This site on a bacterial YcfA family protein poses a mixed chemical problem. Glutamate and aspartate side chains are spread across helices and loops, with arginines and small hydrophobic patches of leucine and alanine among them. A binder has to accommodate both kinds of charge and make up for the water it displaces from polar groups.

Target sequence: MSNIPVLKPQEVVRILENLEFVEVRQKGSHRQFRHEDGRATTVPFHKGRDISPKLLRQIASDIELTVEAMLEAR

Starting binder, a nanobody of 121 residues: QVQLVESGGGMVQPGGSLRLSCAASGFTSRAYRDSWVRRAPGKGPEWVSYISSRSGSTDYADSVKGRFTISRDNAKNTLYLQMNSLKPEDTALYYCAREDLVRPRGDNPIWGQGTQVTVSS

Predicted starting complex, target first:
Amino acid sequence: MSNIPVLKPQEVVRILENLEFVEVRQKGSHRQFRHEDGRATTVPFHKGRDISPKLLRQIASDIELTVEAMLEAR
Amino acid sequence: QVQLVESGGGMVQPGGSLRLSCAASGFTSRAYRDSWVRRAPGKGPEWVSYISSRSGSTDYADSVKGRFTISRDNAKNTLYLQMNSLKPEDTALYYCAREDLVRPRGDNPIWGQGTQVTVSS
């Protein structure tokens, strides 16, 4: 758990889609996702840039999963 | 309405093998994590292994690595634990558990009733 993998934005978006989140808004490079139960998160989509561990932890928190559990939805 | 049912436990001599099964029914989410957890006499629960529904990624407790293999048959909606080179310390009630990753709120994970494994000479 303490060794969080480096993921590309596309991989994080795919995880969110596998968890039945739907993109509801894009503002510049930031894409917003929502689940029918009201959970929401935002993913910055900068080509060539990976999602920082801090941001991945925040996304996992937003979707109410541990990072470990989130990664199982790859 | 959701249900997990374990089977395949029994008595076996040290060094023997058993295959546990966990039949799942009633689940609708497509992203989940399945685990085996065991409870030895007089002890609390000990995580044994998990398998990811999407990637098939697995991991094992150090105490069972190299001896136990978790697997899943999607056509039968059944989780397995192949246990080889069994030791007396593997004696426990073995449960399967399914964690719904799509809808984590509410009762999560769902547990089966357990199947007993006894390893003794």

Numbering runs sequentially along each chain and follows no antibody scheme. All structures and effects on binding here are computed predictions, not measurements.

In the starting model, the binder's CDR3 loop lies against target residues including Leu19, Glu20, Arg39 and Leu65, while CDR2 meets the C-terminal stretch from Glu72 to Arg74. Each mutant is made from the best design so far and compared with it.

## S55L

Predicted affinity for the S55L mutant goes up. Ser55 in the binder's CDR2 only grazes target Arg74, whereas leucine packs against it. An arginine has a hydrocarbon stem beneath its charged tip, which plausibly suits a larger nonpolar neighbour. The gain comes even though binder Arg33 stops packing on target Glu72, and binder Ser52 and Arg54 lose hydrogen bonds to the target's Glu72 backbone and Asn18, respectively. S55L is carried forward.

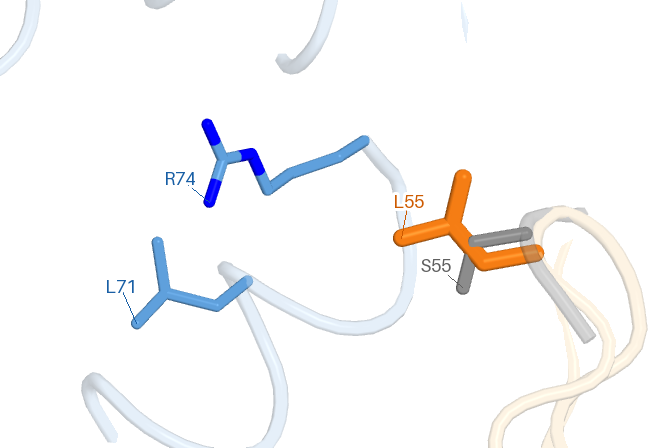
S55L beside target Leu71 and Arg74, with the old side chain in gray, the new one in orange and target residues in blue. Each close-up shows one of several predicted models, with close polar atoms joined by dashes; some don't hold up in repeat predictions, and the text doesn't count them.

## R30S

Binding to the target after R30S is predicted to be about unchanged. Arg30 in the binder's CDR1 just brushes target Glu17, and serine makes similarly faint contact with target Asn18 and Glu20. The arginine's charge seems to contribute little despite the acids nearby. The swap is not kept.

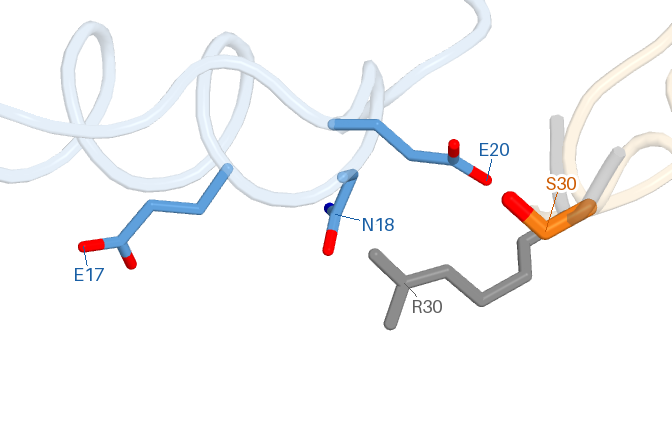
R30S with target Glu17, Asn18 and Glu20.

## R30Q + D107S

Compared with the best design so far, R30Q + D107S produces tighter predicted binding. Binder Gln30 has no lasting contact with the target, and neither does aspartate or serine at position 107 in CDR3. Elsewhere, binder Arg33 loses its salt bridge to target Glu68. The contacts do not explain the improvement, and neither swap can be credited alone. Both are carried forward with S55L.

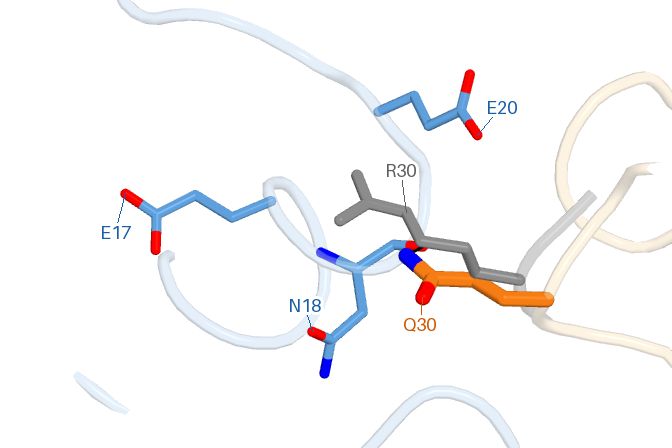
R30Q with target Glu17, Asn18 and Glu20.

## P104K

With P104K, the modelled complex weakens sharply. Pro104 in the binder's CDR3 rests against target Arg39 and Leu65. Lysine still meets Arg39 but trades Leu65 for Glu64. Next door, binder Arg105 loses its hydrogen bond to the backbone of target Asp37 and its contact with Arg39. Proline's rigid ring probably both covers the leucine and shapes the loop so that its neighbour is well placed. Pro104 stays.

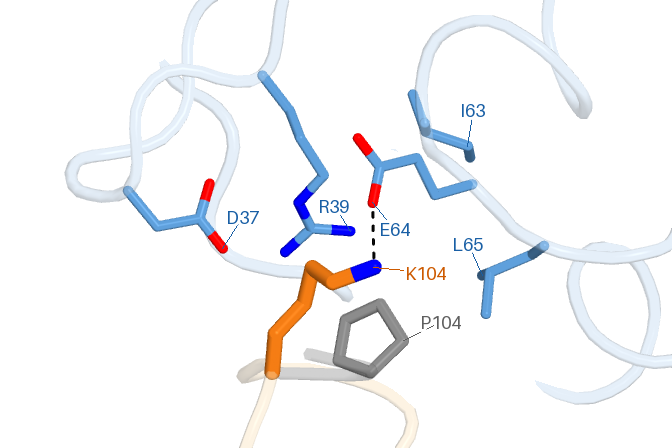
P104K among target Asp37, Arg39, Ile63, Glu64 and Leu65.

## R33E

Consider R33E, which is predicted to hurt binding badly. In the best design so far, Arg33 of the binder's CDR1 lies against target Ala69. With glutamate there, the binder cannot be placed reliably, so no new contacts can be described. A likely cause is repulsion, since the swap puts a negative charge near target Glu68 and Glu72. It is dropped.

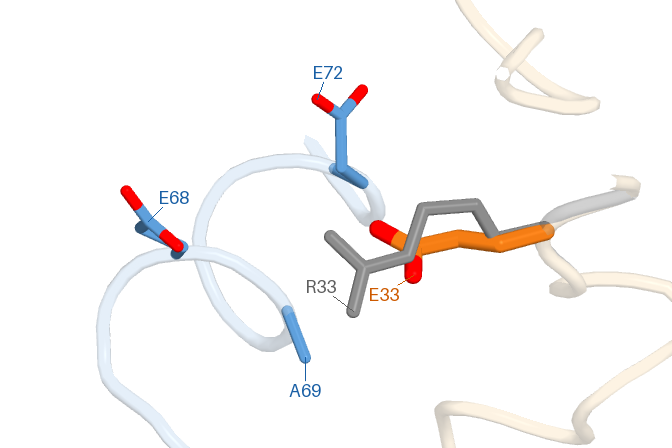
R33E laid onto the earlier design's pose, with target Glu68, Ala69 and Glu72.

## R54I + L55S

Relative to the best design so far, R54I + L55S is expected to bind worse. Arg54 in the binder's CDR2 packs against target Asn18 and Ala73 and hydrogen-bonds to the backbone of Ala73 and Arg74. Isoleucine, whose side chain has no donor, keeps only the Ala73 packing. Binder Ser55 merely skims target Glu72 and Arg74.

Binder Ser57 also loses a hydrogen bond to Glu72, and binder Arg33 exchanges target Ala69 for a salt bridge with Glu68. Both swapped positions give up contacts, so this mutant cannot apportion the loss. Neither swap is kept.

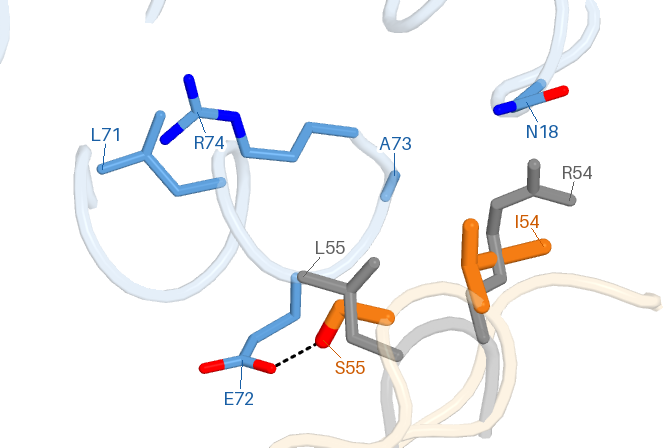
R54I + L55S with target Asn18 and the stretch from Leu71 to Arg74.

## L55T

Predicted affinity for the L55T mutant goes down. Threonine gives up the leucine's packing on target Arg74 and instead touches and hydrogen-bonds to target Glu72. Around that glutamate, binder Ser52 gains a bond to its backbone and binder Leu101 gains packing, while binder Ser57 loses its hydrogen bond. The salt bridge from binder Arg33 to target Glu68 also returns.

Added polar contacts need not help, because each replaces an interaction with water, and here they apparently do not make up for leucine's nonpolar surface. Leu55 stays.

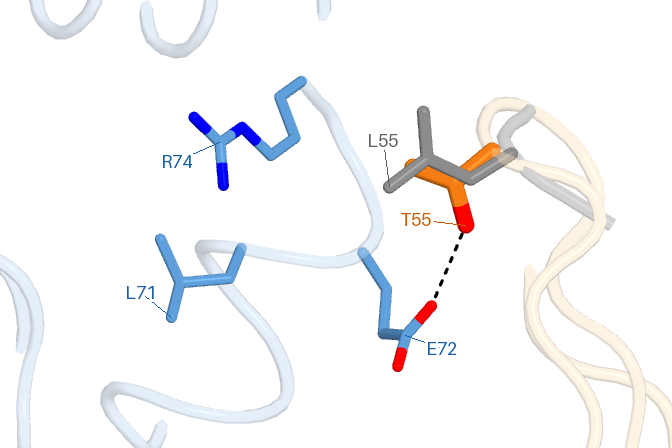
L55T beside target Leu71, Glu72 and Arg74.

## L55S

Binding after L55S alone is computed to be reduced. Serine loses the packing on target Arg74 and scarcely reaches Glu72. Binder Arg33 leaves target Ala69, and binder Ser57 no longer bonds to Glu72. This swap could therefore account for at least part of the loss with R54I + L55S. Both small hydroxyl side chains trail leucine, which suggests that position 55 benefits from hydrophobic bulk. The swap is set aside.

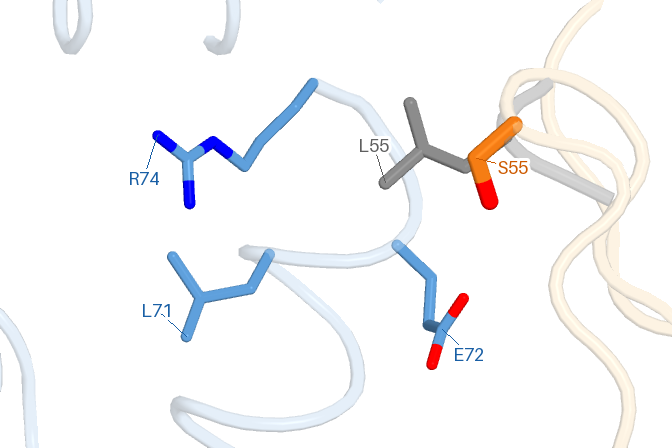
L55S beside target Leu71, Glu72 and Arg74.

## R54H

R54H in the binder produces looser predicted binding than the best design so far. Histidine preserves the packing against target Asn18 and Ala73 but not the hydrogen bonds to the backbone of Ala73 and Arg74. Binder Arg33 also loses contact with target Ala69. Histidine is shorter than arginine and mostly neutral, so it probably cannot deliver donors to those backbone oxygens. Arg54 is retained.

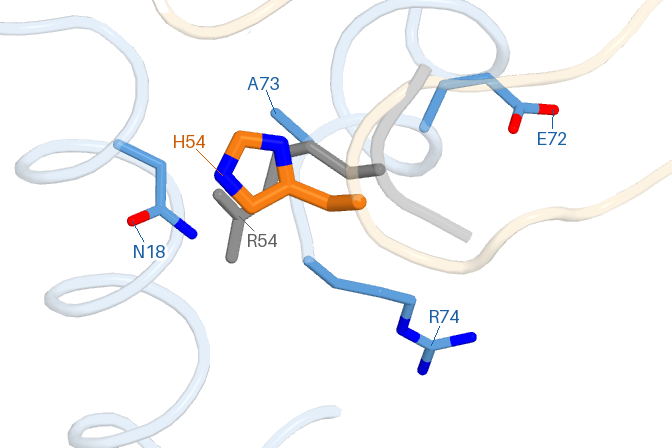
R54H with target Asn18, Glu72, Ala73 and Arg74.

## R54Y

Owing to R54Y, the complex is predicted to weaken greatly. No dependable binding arrangement emerges for this mutant. Tyrosine lacks the charge and flexible reach of binder Arg54, and its stiff ring may fit poorly where arginine bonds to the target's C-terminal backbone. The swap is dropped.

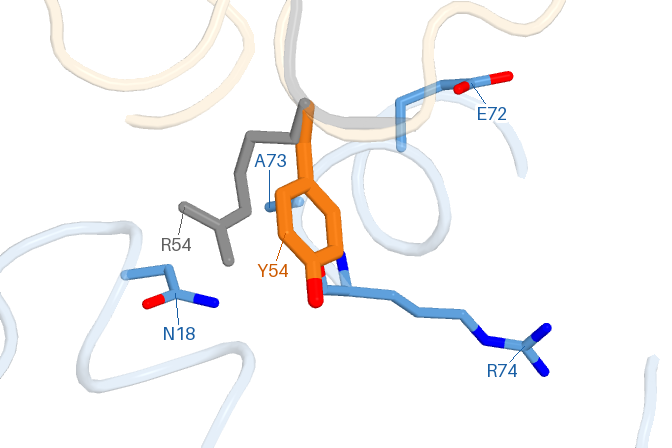
R54Y laid onto the earlier design's pose, with target Asn18, Glu72, Ala73 and Arg74.

## R33E + L55S

Take R33E + L55S, a pair that severely hurts predicted binding. It removes the binder side chains that lie against target Ala69 and Arg74, and the binder's position becomes uncertain. Each swap is unfavorable alone, and the result resembles that of R33E, consistent with the same charge repulsion. Neither is carried forward.

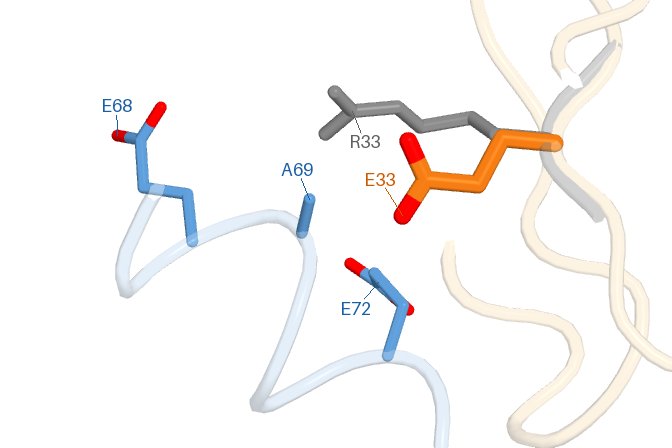
R33E in the double mutant, laid onto the earlier design's pose, with target Glu68, Ala69 and Glu72.

## S52R

Relative to the best design so far, S52R is expected to bind far worse. Ser52 in the binder's CDR2 sits against target Glu72 and hydrogen-bonds to it, while arginine keeps the packing without the bond. Binder Arg33 shifts from target Ala69 into a salt bridge with Glu72. Binder Arg54 gains a hydrogen bond to target Asn18 but loses those to the backbone of Ala73 and Arg74.

A positive charge beside a glutamate looks attractive, but the long side chain seems to crowd its neighbours out of position. Ser52 stays.

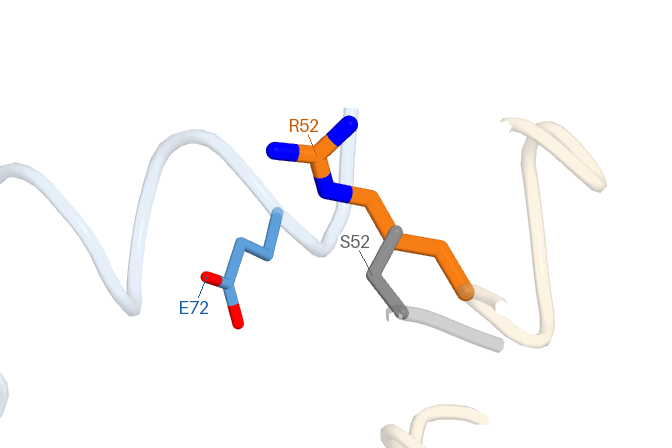
S52R beside target Glu72.

## V102A

Predicted affinity for the V102A mutant falls steeply. Val102 in the binder's CDR3 packs against target Leu19 and Glu20, while its backbone hydrogen-bonds to target His35 and Arg39. The alanine mutant yields no trustworthy model of the complex. Alanine could in principle make the same backbone bonds, so valine's branched side chain is probably what seats this part of the loop. Val102 is retained.

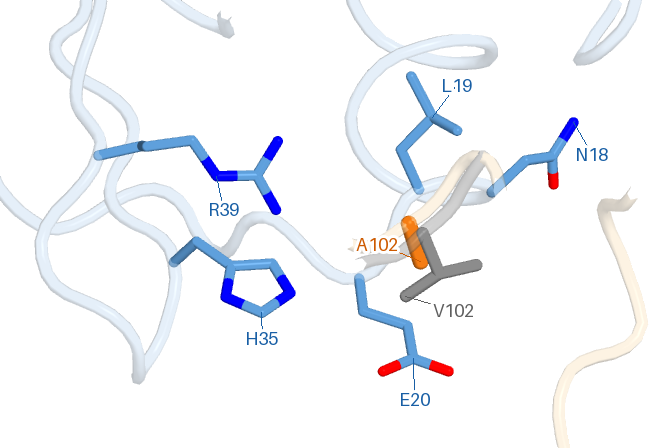
V102A among target Asn18, Leu19, Glu20, His35 and Arg39.

## R105P

Binding after R105P is predicted to be greatly reduced. Arg105 in the binder's CDR3 forms a salt bridge with target Glu64, hydrogen-bonds to the backbone of Asp37, and lies against Arg39 despite their like charges. With proline, the binder's placement is unresolved. Proline can supply neither polar interaction and also restricts the backbone, and either effect could explain the loss. The swap is not kept.

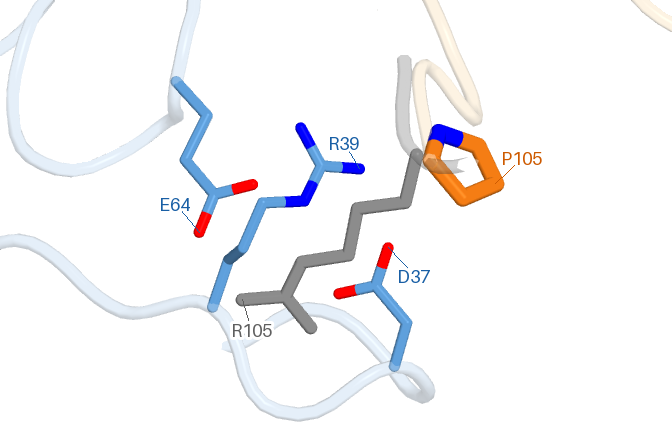
R105P with target Asp37, Arg39 and Glu64.

## R54W

Compared with the best design so far, R54W produces much looser predicted binding. As with tyrosine, the model settles on no reliable arrangement. Tryptophan's broad ring seems unable to replace the bonds from binder Arg54 to the backbone of target Ala73 and Arg74. Both large aromatics fare worse than histidine, which suggests a steric cost as well. Arg54 stays.

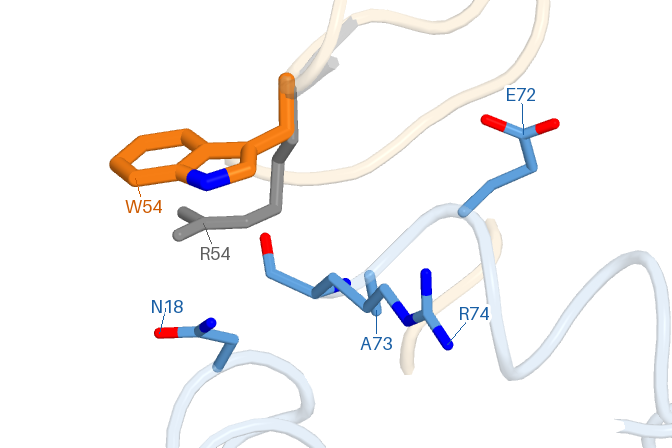
R54W laid onto the earlier design's pose, with target Asn18, Glu72, Ala73 and Arg74.

## L101M

With L101M, the modelled complex weakens. Leu101 in the binder's CDR3 lightly touches target Leu19, Leu65, Ala69 and Glu72, and methionine packs more firmly on the last two. Binder Arg54 gains packing on target Arg74, while binder Arg33 trades target Ala69 for the Glu68 salt bridge. These contacts do not readily explain the loss, though ordering a more flexible side chain may carry a cost. Leu101 is retained.

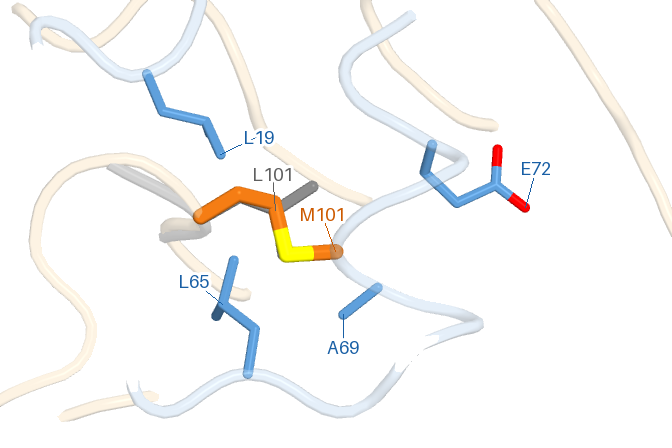
L101M among target Leu19, Leu65, Ala69 and Glu72.

## A31V

Consider A31V, which is predicted to help binding greatly. Ala31 in the binder's CDR1 hardly reaches target Asn18, Leu19 and Ala73, whereas valine packs against Leu19 and Ala73. Its extra methyl groups probably fill a hydrophobic gap that alanine leaves open. Binder Leu55 and Leu101 also gain packing on target Glu72, while binder Arg54 loses its packing on Asn18. The swap is kept.

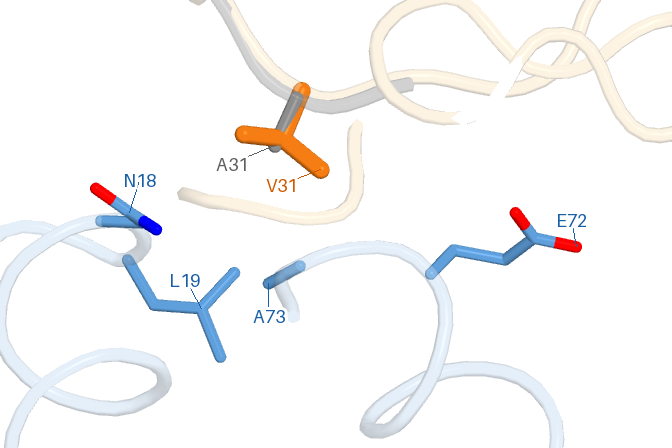
A31V with target Asn18, Leu19, Glu72 and Ala73.

## The resulting design

The best design overall is R30Q + A31V + S55L + D107S. It is predicted to bind far better than the starting nanobody, and its interface is modelled with confidence.

Its sequence: QVQLVESGGGMVQPGGSLRLSCAASGFTSQVYRDSWVRRAPGKGPEWVSYISSRLGSTDYADSVKGRFTISRDNAKNTLYLQMNSLKPEDTALYYCAREDLVRPRGSNPIWGQGTQVTVSS

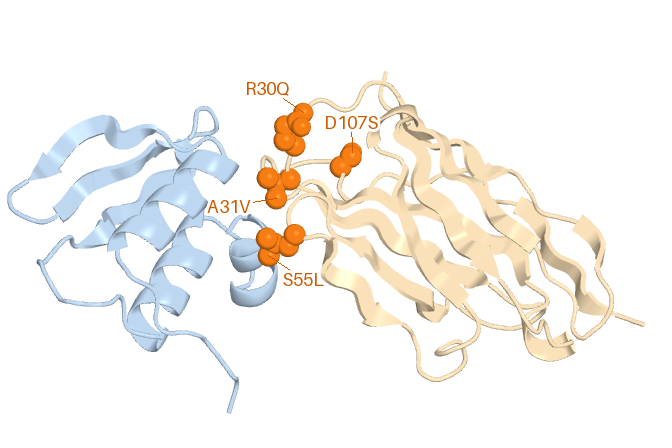
The whole final complex, with the target in pale blue, the binder in pale orange and the side chains that differ from the start as orange spheres.

## What this target wants from a binder

The predictions favor aliphatic side chains on the target's small hydrophobic patches. Binder Val31 covers target Leu19 and Ala73, binder Val102 also meets Leu19, and binder Pro104 rests on target Leu65 and Arg39. Leucine is preferred to serine or threonine at binder position 55 and to methionine at 101, and both leucines end up against target Glu72.

Around this packing, the models favor well-placed polar groups. Binder Arg54 reaches the target's C-terminal backbone, binder Arg105 engages target Asp37 and Glu64, and binder Arg33 sits on target Ala69 between acidic residues. The binder's small Ser52 and Ser57 hydrogen-bond to target Glu72, and its Arg103 pairs with target Glu20 and Glu36, although no swap tests positions 57 or 103. Binder positions 30 and 107 make no steady contact.

In the binder, the predictions argue against a negative charge at 33, a long side chain at 52, an aromatic ring at 54, a smaller residue at 102, lysine in place of Pro104, and proline at 105. Acidic as the site is, added positive charge fares badly at both 52 and 104, so fit appears to matter more than net charge.